# Side-chain changes in a nanobody designed against a bacterial acylphosphatase

The target is a bacterial acylphosphatase, a small enzyme that hydrolyses acyl phosphates. The site is a largely helical surface, and the binder is a 114-residue nanobody. All structures and outcomes here are computed predictions, not laboratory measurements.

Target sequence: MSRVKLRIRGRVQGVGFRHFARLEAEKYGLVGHTKNRIDGSVEIEVQGDKTSIQSFIGAMHIGPGYAEVGSVEITEIEENPYEKTFRVIF

Starting nanobody: DVQLQESGGGLVQAGGSLRLSCAASGSITSMLAVGWWRQAPGKEREFVARILANGDIDLADSVKGRFTISIDSAENTLALQMNRLKPEDTAVYYCFAVRSRLYWGQGTQVTVSS

Structure prediction before any mutation:
């Protein structure tokens, strides 16, 4: 079990990125959240099995159809053992 | 760095088939994701298909049922089998791979005549 924070830059807001991230996270049984940042980036915290997180990171580099992902920064962070879902924060 | 080289493009009549191949300098099975994008002249690039590290496959709606993506681990190649081709499939096809970042190949031209 591990938790990572992703900061995704590019043409990534207004293109369904957070919904895409939630669907991918739920497919792999991952918990956490995603939100848009004021600087135009998408922030994601995702927690779960390391192999599932790797697949999720792969999907985030690709993005949904109209997104143009320029970079994905990844940081390991402390786990939250009480989190049970993946949420979109508006 | 990951180096990618596409091959198998060409000219084909509508309704025909082509198989694209992509050779990689690193192990394809060790990538976080591998796949194909395409770009027609004057258009934005379009997602075609991908495989994630856990084996999960996704294809664009416009190619579902016609295209199949696969990995040949023995040859360390990624393939795209394209059946029932249409003129709107005409594009340069790019292989991509994800490791620390997204890497692209140089592309191979697919032209589908009516």
């Amino acid at each position: 079990m591990s938790r990572v924070k992703l900061r995704i830059r590019g043409r990534v807001q207004g293109v369904g990125f957070r919904h895409f991230a939630r669907l991918e996270a739920e497919k792999y049984g991952l918990v956490g959240h995603t939100k848009n940042r004021i600087d135009g980036s998408v922030e994601i915290e995702v927690q779960g099995d390391k192999t599932s997180i790797q697949s999720f990171i792969g999907a985030m580099h690709i993005g949904p159809g109209y997104a143009e992902v320029g970079s994905v920064e990844i940081t390991e962070i402390e786990e939250n053992p009480y989190e049970k879902t993946f949420r979109v924060i508006f | 760095d990951v180096q990618l080289q596409e091959s198998g493009g060409g000219l084909v009549q509508a309704g025909g088939s082509l198989r694209l191949s992509c050779a990689a300098s690193g192990s394809i099975t060790s990538m976080l994701a591998v796949g194909w994008w395409r770009q027609a002249p004057g258009k934005e690039r379009e997602f075609v298909a991908r495989i994630l590290a856990n084996g999960d496959i996704d294809l664009a709606d416009s190619v579902k049922g016609r295209f199949t993506i696969s990995i040949d681990s023995a040859e360390n190649t990624l393939a795209l089998q394209m059946n029932r081709l249409k003129p709107e499939d005409t594009a340069v096809y790019y292989c991509f791979a994800v490791r620390s970042r997204l890497y692209w190949g140089q592309g191979t031209q697919v032209t589908v005549s009516s």

Residues are numbered sequentially along each chain, not by an antibody scheme. The target's helices present E24, K27 and Y28, together with a stretch from T51 to I62 that includes Q54, S55, I57, G58, A59 and H61. Each round alters the running best, initially the starting design, and is compared with it.

## 1. L32H/A33S/V98Y/L102Y

In the binder's CDR1, L32 packs against target Q54 and I57, and A33 against target G58. In CDR3, V98 rests on target H61, which L102 only grazes. The variant scores far below the running best and has no reliable pose. Added polarity and bulk may both be unwelcome, but the four changes cannot be separated.

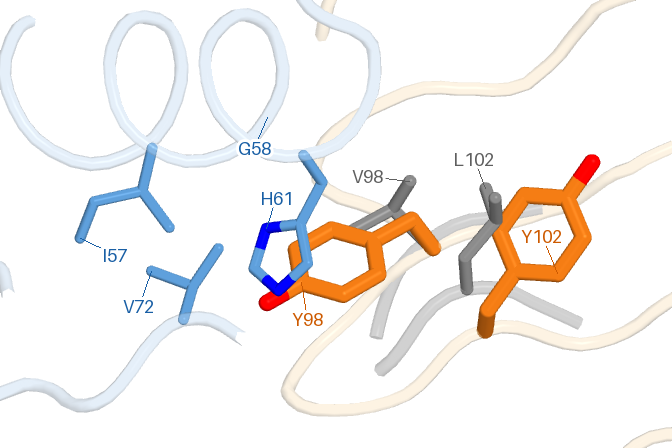
L102Y and V98Y overlaid on the earlier pose near target I57, G58 and H61, with old side chains gray, new ones orange and target residues blue. These views use one predicted model apiece and draw its polar contacts as dashes; the discussion ignores those that don't recur across predictions.

## 2. D56E

Binder D56, in CDR2, forms a salt bridge with target K27 and a hydrogen bond with Y28. Lengthening it by one carbon gives a design that scores below the running best. E56 keeps the hydrogen bond and packs against Y28, but the salt bridge is gone. Leaving K27 without an acidic partner is the likely cost.

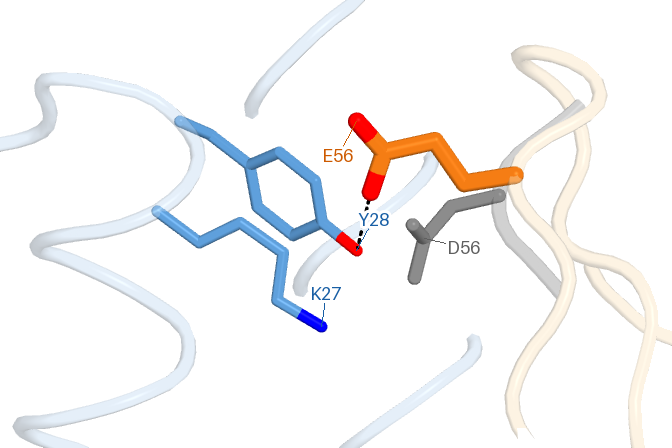
D56E beside target K27 and Y28.

## 3. R50Y

R50, also in CDR2, pairs with target E24 and packs against I62, while lying near the like charge of K27. With tyrosine here, the design scores far below the running best, and the model cannot place it with confidence. Losing the E24 salt bridge probably outweighs any relief from repulsion by K27.

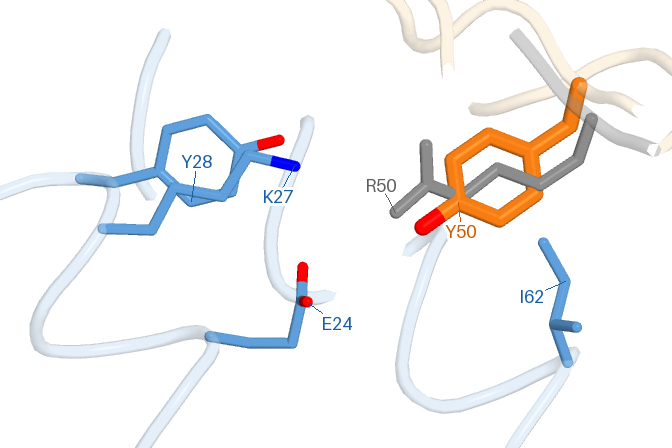
R50Y with target E24, K27, Y28 and I62.

## 4. V98A/S100Y

Both CDR3 residues face target H61, V98 packing against it and S100 making only marginal contact. The pair scores far below the running best, with no dependable binding geometry. Alanine may leave a gap at H61, or tyrosine may crowd it; neither change is tested alone.

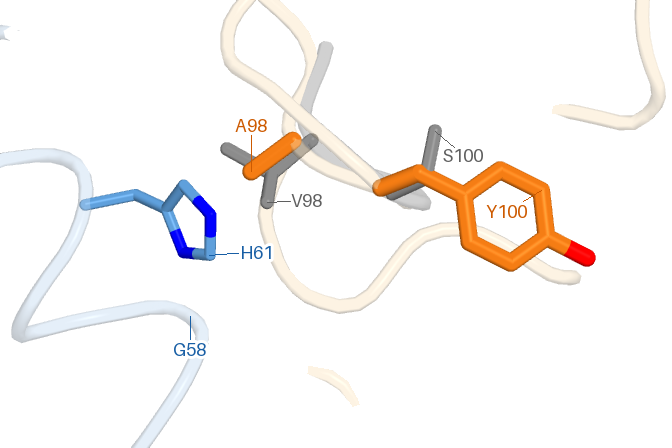
V98A and S100Y near target G58 and H61.

## 5. R50H/L52Q/D56Q/F96W

Binder R50 and D56 make the salt bridges to target E24 and K27. L52, in CDR2, lies against target Y28, S55 and A59, and F96, in CDR3, against I62. This combination scores far below the running best, and its placement is uncertain. It removes two charges, makes a hydrophobic contact polar and enlarges a ring, any of which could be responsible.

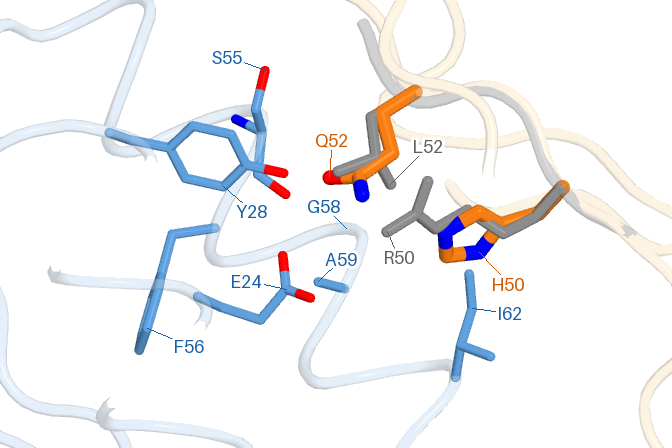
L52Q and R50H overlaid on the earlier pose near target E24, Y28, S55, A59 and I62.

## 6. R50M/F96L

Binder R50 and F96 both touch target I62, and R50 also pairs with E24. The result scores far below the running best and lacks a trustworthy pose. Methionine offers length but no charge, so a lost E24 salt bridge would fit round 3, although F96L may contribute.

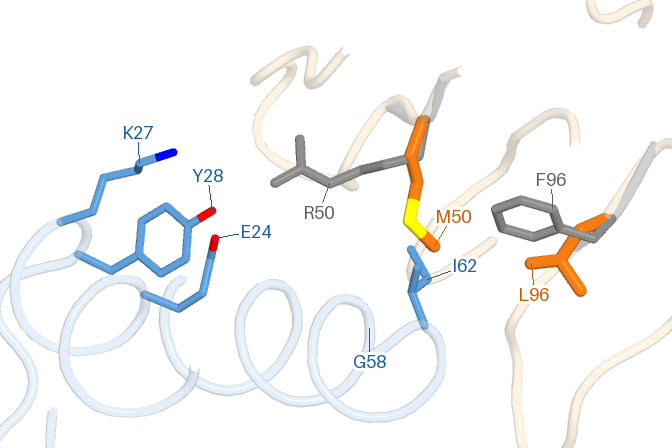
R50M and F96L overlaid on the earlier pose near target E24, K27, Y28 and I62.

## 7. D56F/F96Y/S100L/R101K

Binder D56 engages target K27 and Y28, F96 packs against I62, and S100 and R101 skim H61. Together the changes score far below the running best, and no convincing complex emerges. Phenylalanine can make neither of aspartate's polar contacts, but the three CDR3 changes could matter as much.

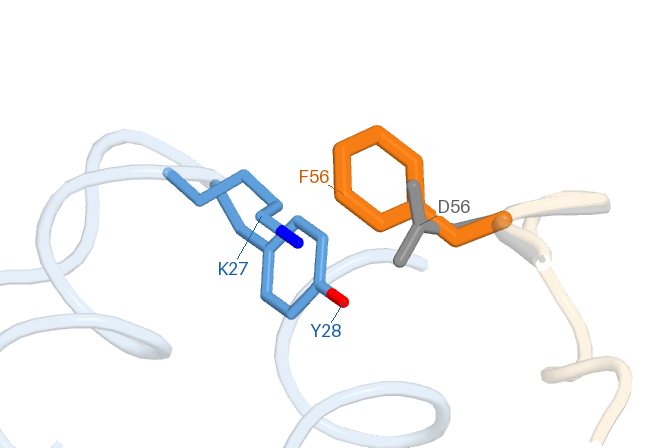
D56F overlaid on the earlier pose beside target K27 and Y28.

## 8. A33V

Binder A33 sits against target G58. Adding two methyl groups yields a variant that scores far below the running best, without a settled pose. Glycine has no side chain and lets the binder approach the helix closely, so there is probably little room for a branched residue at position 33.

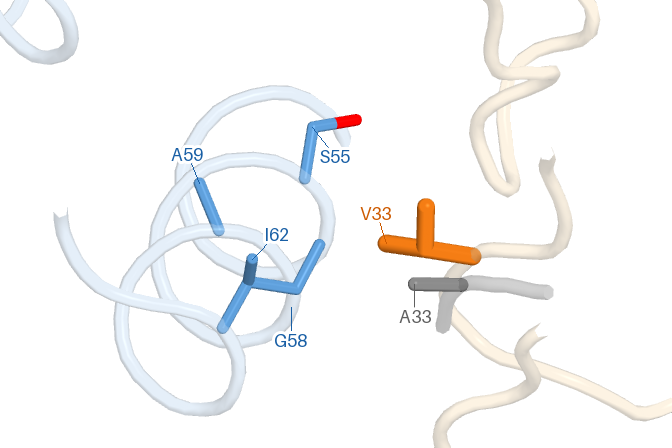
A33V facing target S55, G58, A59 and I62.

## 9. L32I

Binder L32 packs against target Q54 and I57. Its isomer scores far below the running best, and the complex is no longer confidently predicted. Size and hydrophobicity are essentially unchanged, which points to shape: isoleucine branches nearer the backbone and may fit the helix or CDR1 poorly.

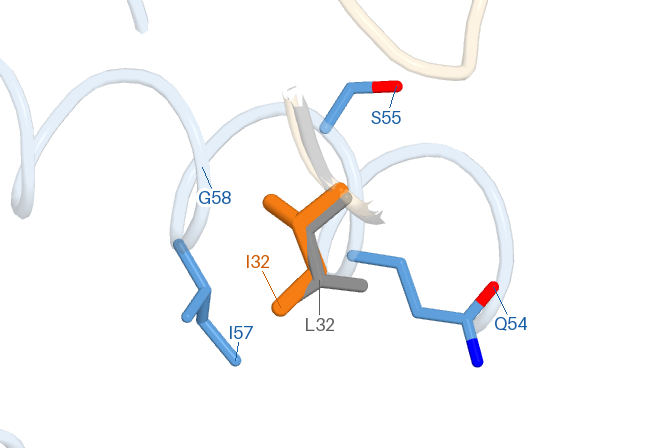
L32I overlaid on the earlier pose near target Q54, S55, I57 and G58.

## 10. L52M/A53V

In CDR2, L52 contacts target Y28, S55 and A59, while A53 just reaches S55. The double change scores above the running best and is carried forward.

M52 lies against target S55, G58 and A59, and V53 against Q54 and S55. Binder L32 gains contact with target G58, and binder D58 forms a salt bridge with K27. Packing is lost between binder A33 and target G58, binder R50 and target I62, and binder N54 and target S55. Flexible methionine and larger valine plausibly cover the helix better, though their shares are unknown.

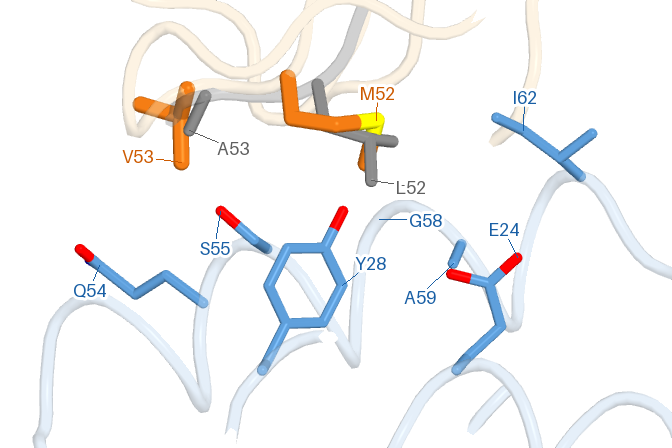
L52M and A53V with target Y28, Q54, S55, G58 and A59.

## 11. N54G

Binder N54, in CDR2, makes two hydrogen bonds to target S55, one involving backbone. Removing its side chain scores above the running best, and the change is kept. G54 only brushes target T51 and S55, but binder D56 now shows a salt bridge to K27 and both a hydrogen bond and packing with Y28. Glycine may let the loop turn more easily and seat D56, outweighing the lost bonds.

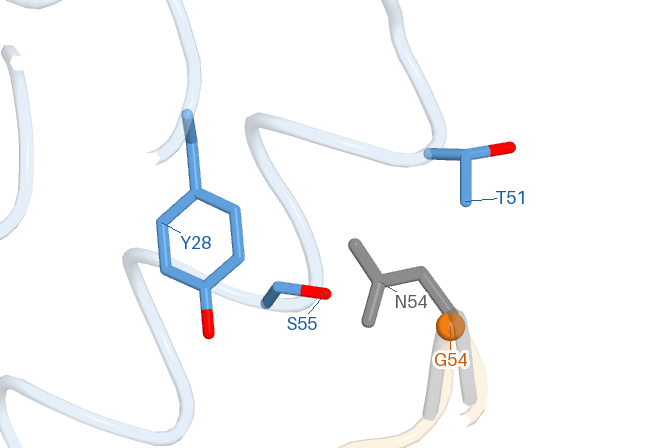
N54G near target Y28, T51 and S55.

## 12. D58F/R101Y

Binder D58, in CDR2, pairs with target K27, and R101, in CDR3, lightly touches H61. The variant scores far below the running best. F58 packs against target K27 and Y28, while Y101 only grazes H61 and G70. Binder D56 also loses its contacts with K27 and Y28. The ring probably displaces D56, leaving K27 with neither salt bridge, although R101Y is not excluded as a cause.

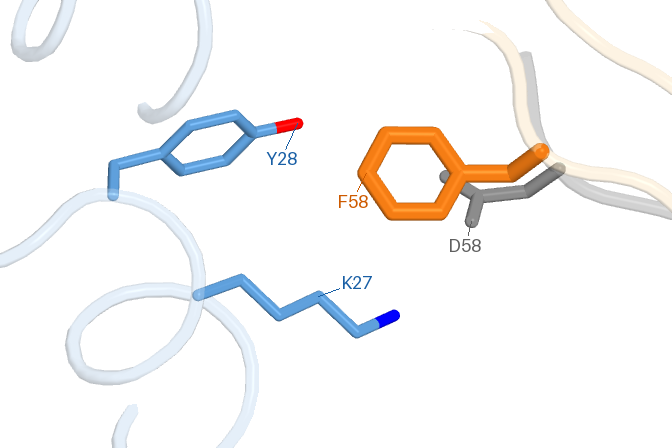
D58F beside target K27 and Y28.

## 13. V53Q

Binder V53 packs against target Q54 and S55. Glutamine at this position scores far below the running best. It makes only faint contact with target Q54, and binder L32 and D56 lose their packing on I57 and Y28, respectively. A long polar side chain seems a poor substitute for a compact hydrophobic one, with effects that spread to its neighbours.

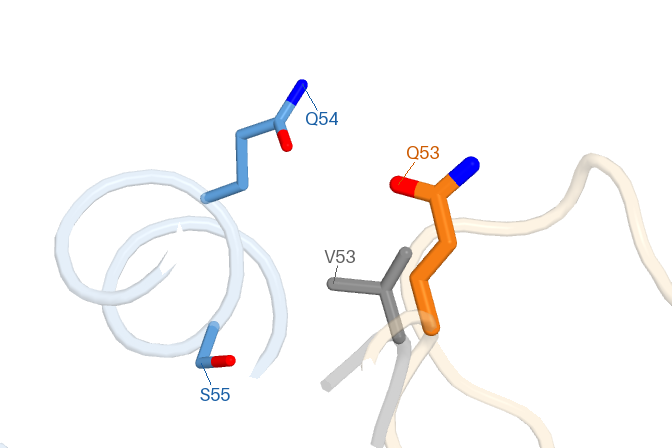
V53Q beside target Q54 and S55.

## 14. V53G

The same valine, resting on target Q54 and S55, is now stripped of its side chain. This design scores below the running best, by less than the glutamine variant. G53 has no persistent target contact, and binder L32 again loses I57. Both results suggest that valine supplies packing of its own and helps position CDR1.

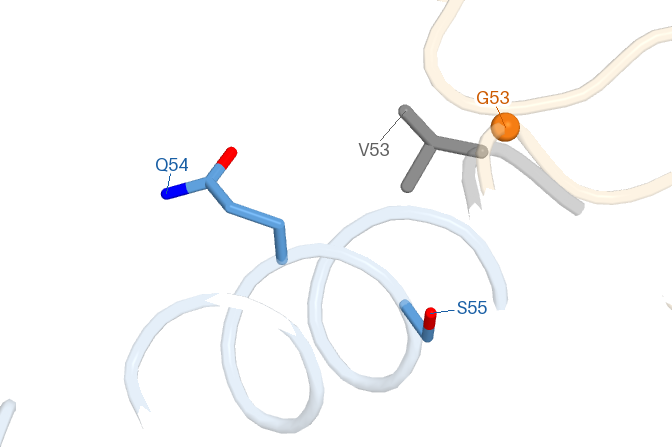
V53G beside target Q54 and S55.

## 15. L32I/M52Y

Binder L32 covers target Q54, I57 and G58, and M52 covers S55, G58 and A59. The pair scores far below the running best, with no reliable placement. Tyrosine may be too bulky for this close approach, but L32I alone had a similar effect in round 9, so M52Y cannot be judged.

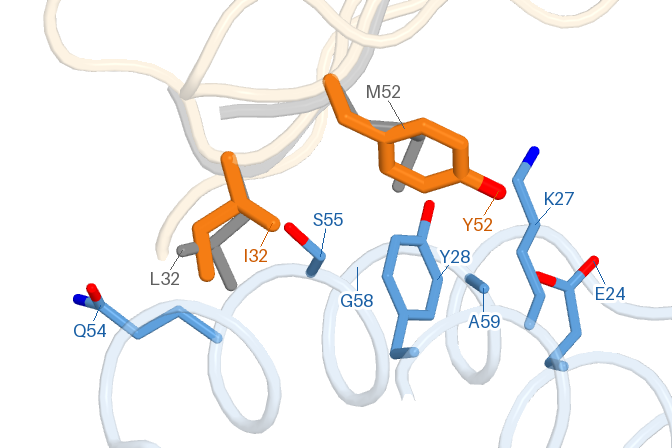
M52Y and L32I overlaid on the earlier pose near target Y28, Q54, S55, G58 and A59.

## 16. L32V

Binder L32, still against target Q54, I57 and G58, is shortened by one carbon. The design scores far below the running best, and its pose is again uncertain. Valine, like isoleucine, branches next to the backbone, supporting the inference that this position needs leucine's shape as well as its hydrophobicity.

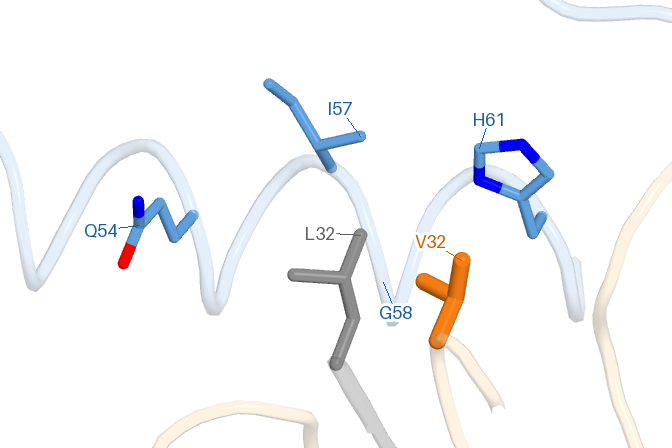
L32V near target Q54, I57, G58 and H61.

## 17. D56E/F96L/R99L/S100N

Binder D56 pairs with target K27 and both hydrogen-bonds to and packs against Y28. In CDR3, F96 contacts I62, R99 has no lasting contact, and S100 makes a backbone hydrogen bond with H61. The combination scores above the running best and replaces it.

E56 packs against target Y28 and hydrogen-bonds to S55, L96 maintains contact with I62, and L99 and N100 skim H61. Binder R50 gains a hydrogen bond to Y28, binder G54 a backbone hydrogen bond to S55, and V98 packing on I62. Unlike in round 2, binder D58 already pairs with K27, which may make D56E affordable. F96L is tolerated here, casting more suspicion on R50M in round 6. No single change can be credited with the gain.

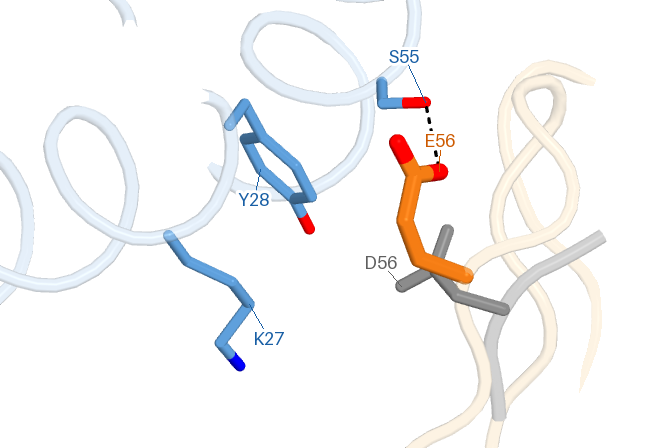
D56E with target K27, Y28 and S55.

## 18. L32S/E56Q/L96R/L99N

Binder L32 contacts target Q54, I57 and G58, E56 engages Y28 and S55, L96 rests on I62, and L99 grazes H61. The variant scores far below the running best and has no credible pose. Shrinking position 32 and placing a charge beside hydrophobic I62 are both plausible causes, but neither is isolated.

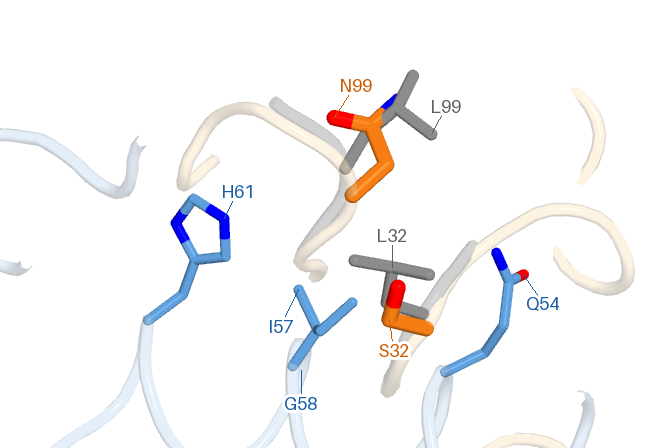
L32S and L99N overlaid on the earlier pose near target Q54, I57, G58 and H61.

## The resulting design

The best design overall comes from round 17 and carries L52M/A53V/N54G/D56E/F96L/R99L/S100N. It scores far above the starting design, and its interface is predicted with confidence.

Final nanobody: DVQLQESGGGLVQAGGSLRLSCAASGSITSMLAVGWWRQAPGKEREFVARIMVGGEIDLADSVKGRFTISIDSAENTLALQMNRLKPEDTAVYYCLAVLNRLYWGQGTQVTVSS

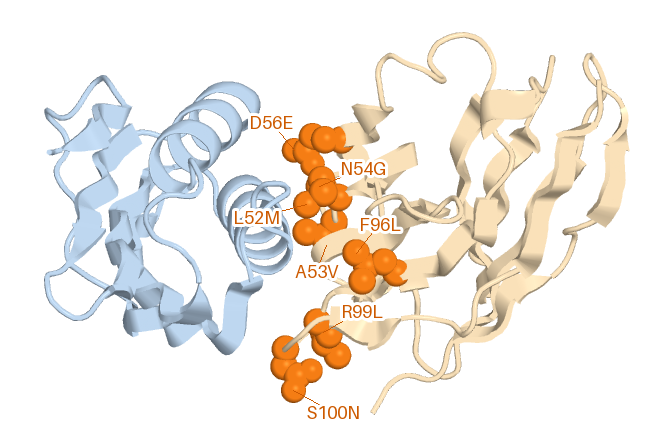
The whole final complex, with the target pale blue, the binder pale orange and side chains that differ from the start as orange spheres.

## What the predictions favor

Along the target helix from Q54 to A59, the predictions favor closely fitted nonpolar side chains: leucine at binder position 32, alanine at 33, methionine at 52 and valine at 53. Glycine is preferred to asparagine at binder position 54. Target H61 and I62 are covered by hydrophobic residues, with binder W37 and L96 on I62, and V98 and L102 on both.

The charged part of the site favors complementary partners, with binder R50 opposite target E24 and binder D58 opposite K27. An acidic residue at binder position 56 contacts Y28, and glutamate appears acceptable there once K27 has another partner.

The changes to avoid are isoleucine or valine at binder position 32, valine at 33, glutamine or glycine at 53, and loss of R50 or of acidic pairing with K27. Every variant that introduces a new aromatic side chain also scores far below the running best, though most carry other changes too. These preferences describe predicted binding and remain untested by experiment.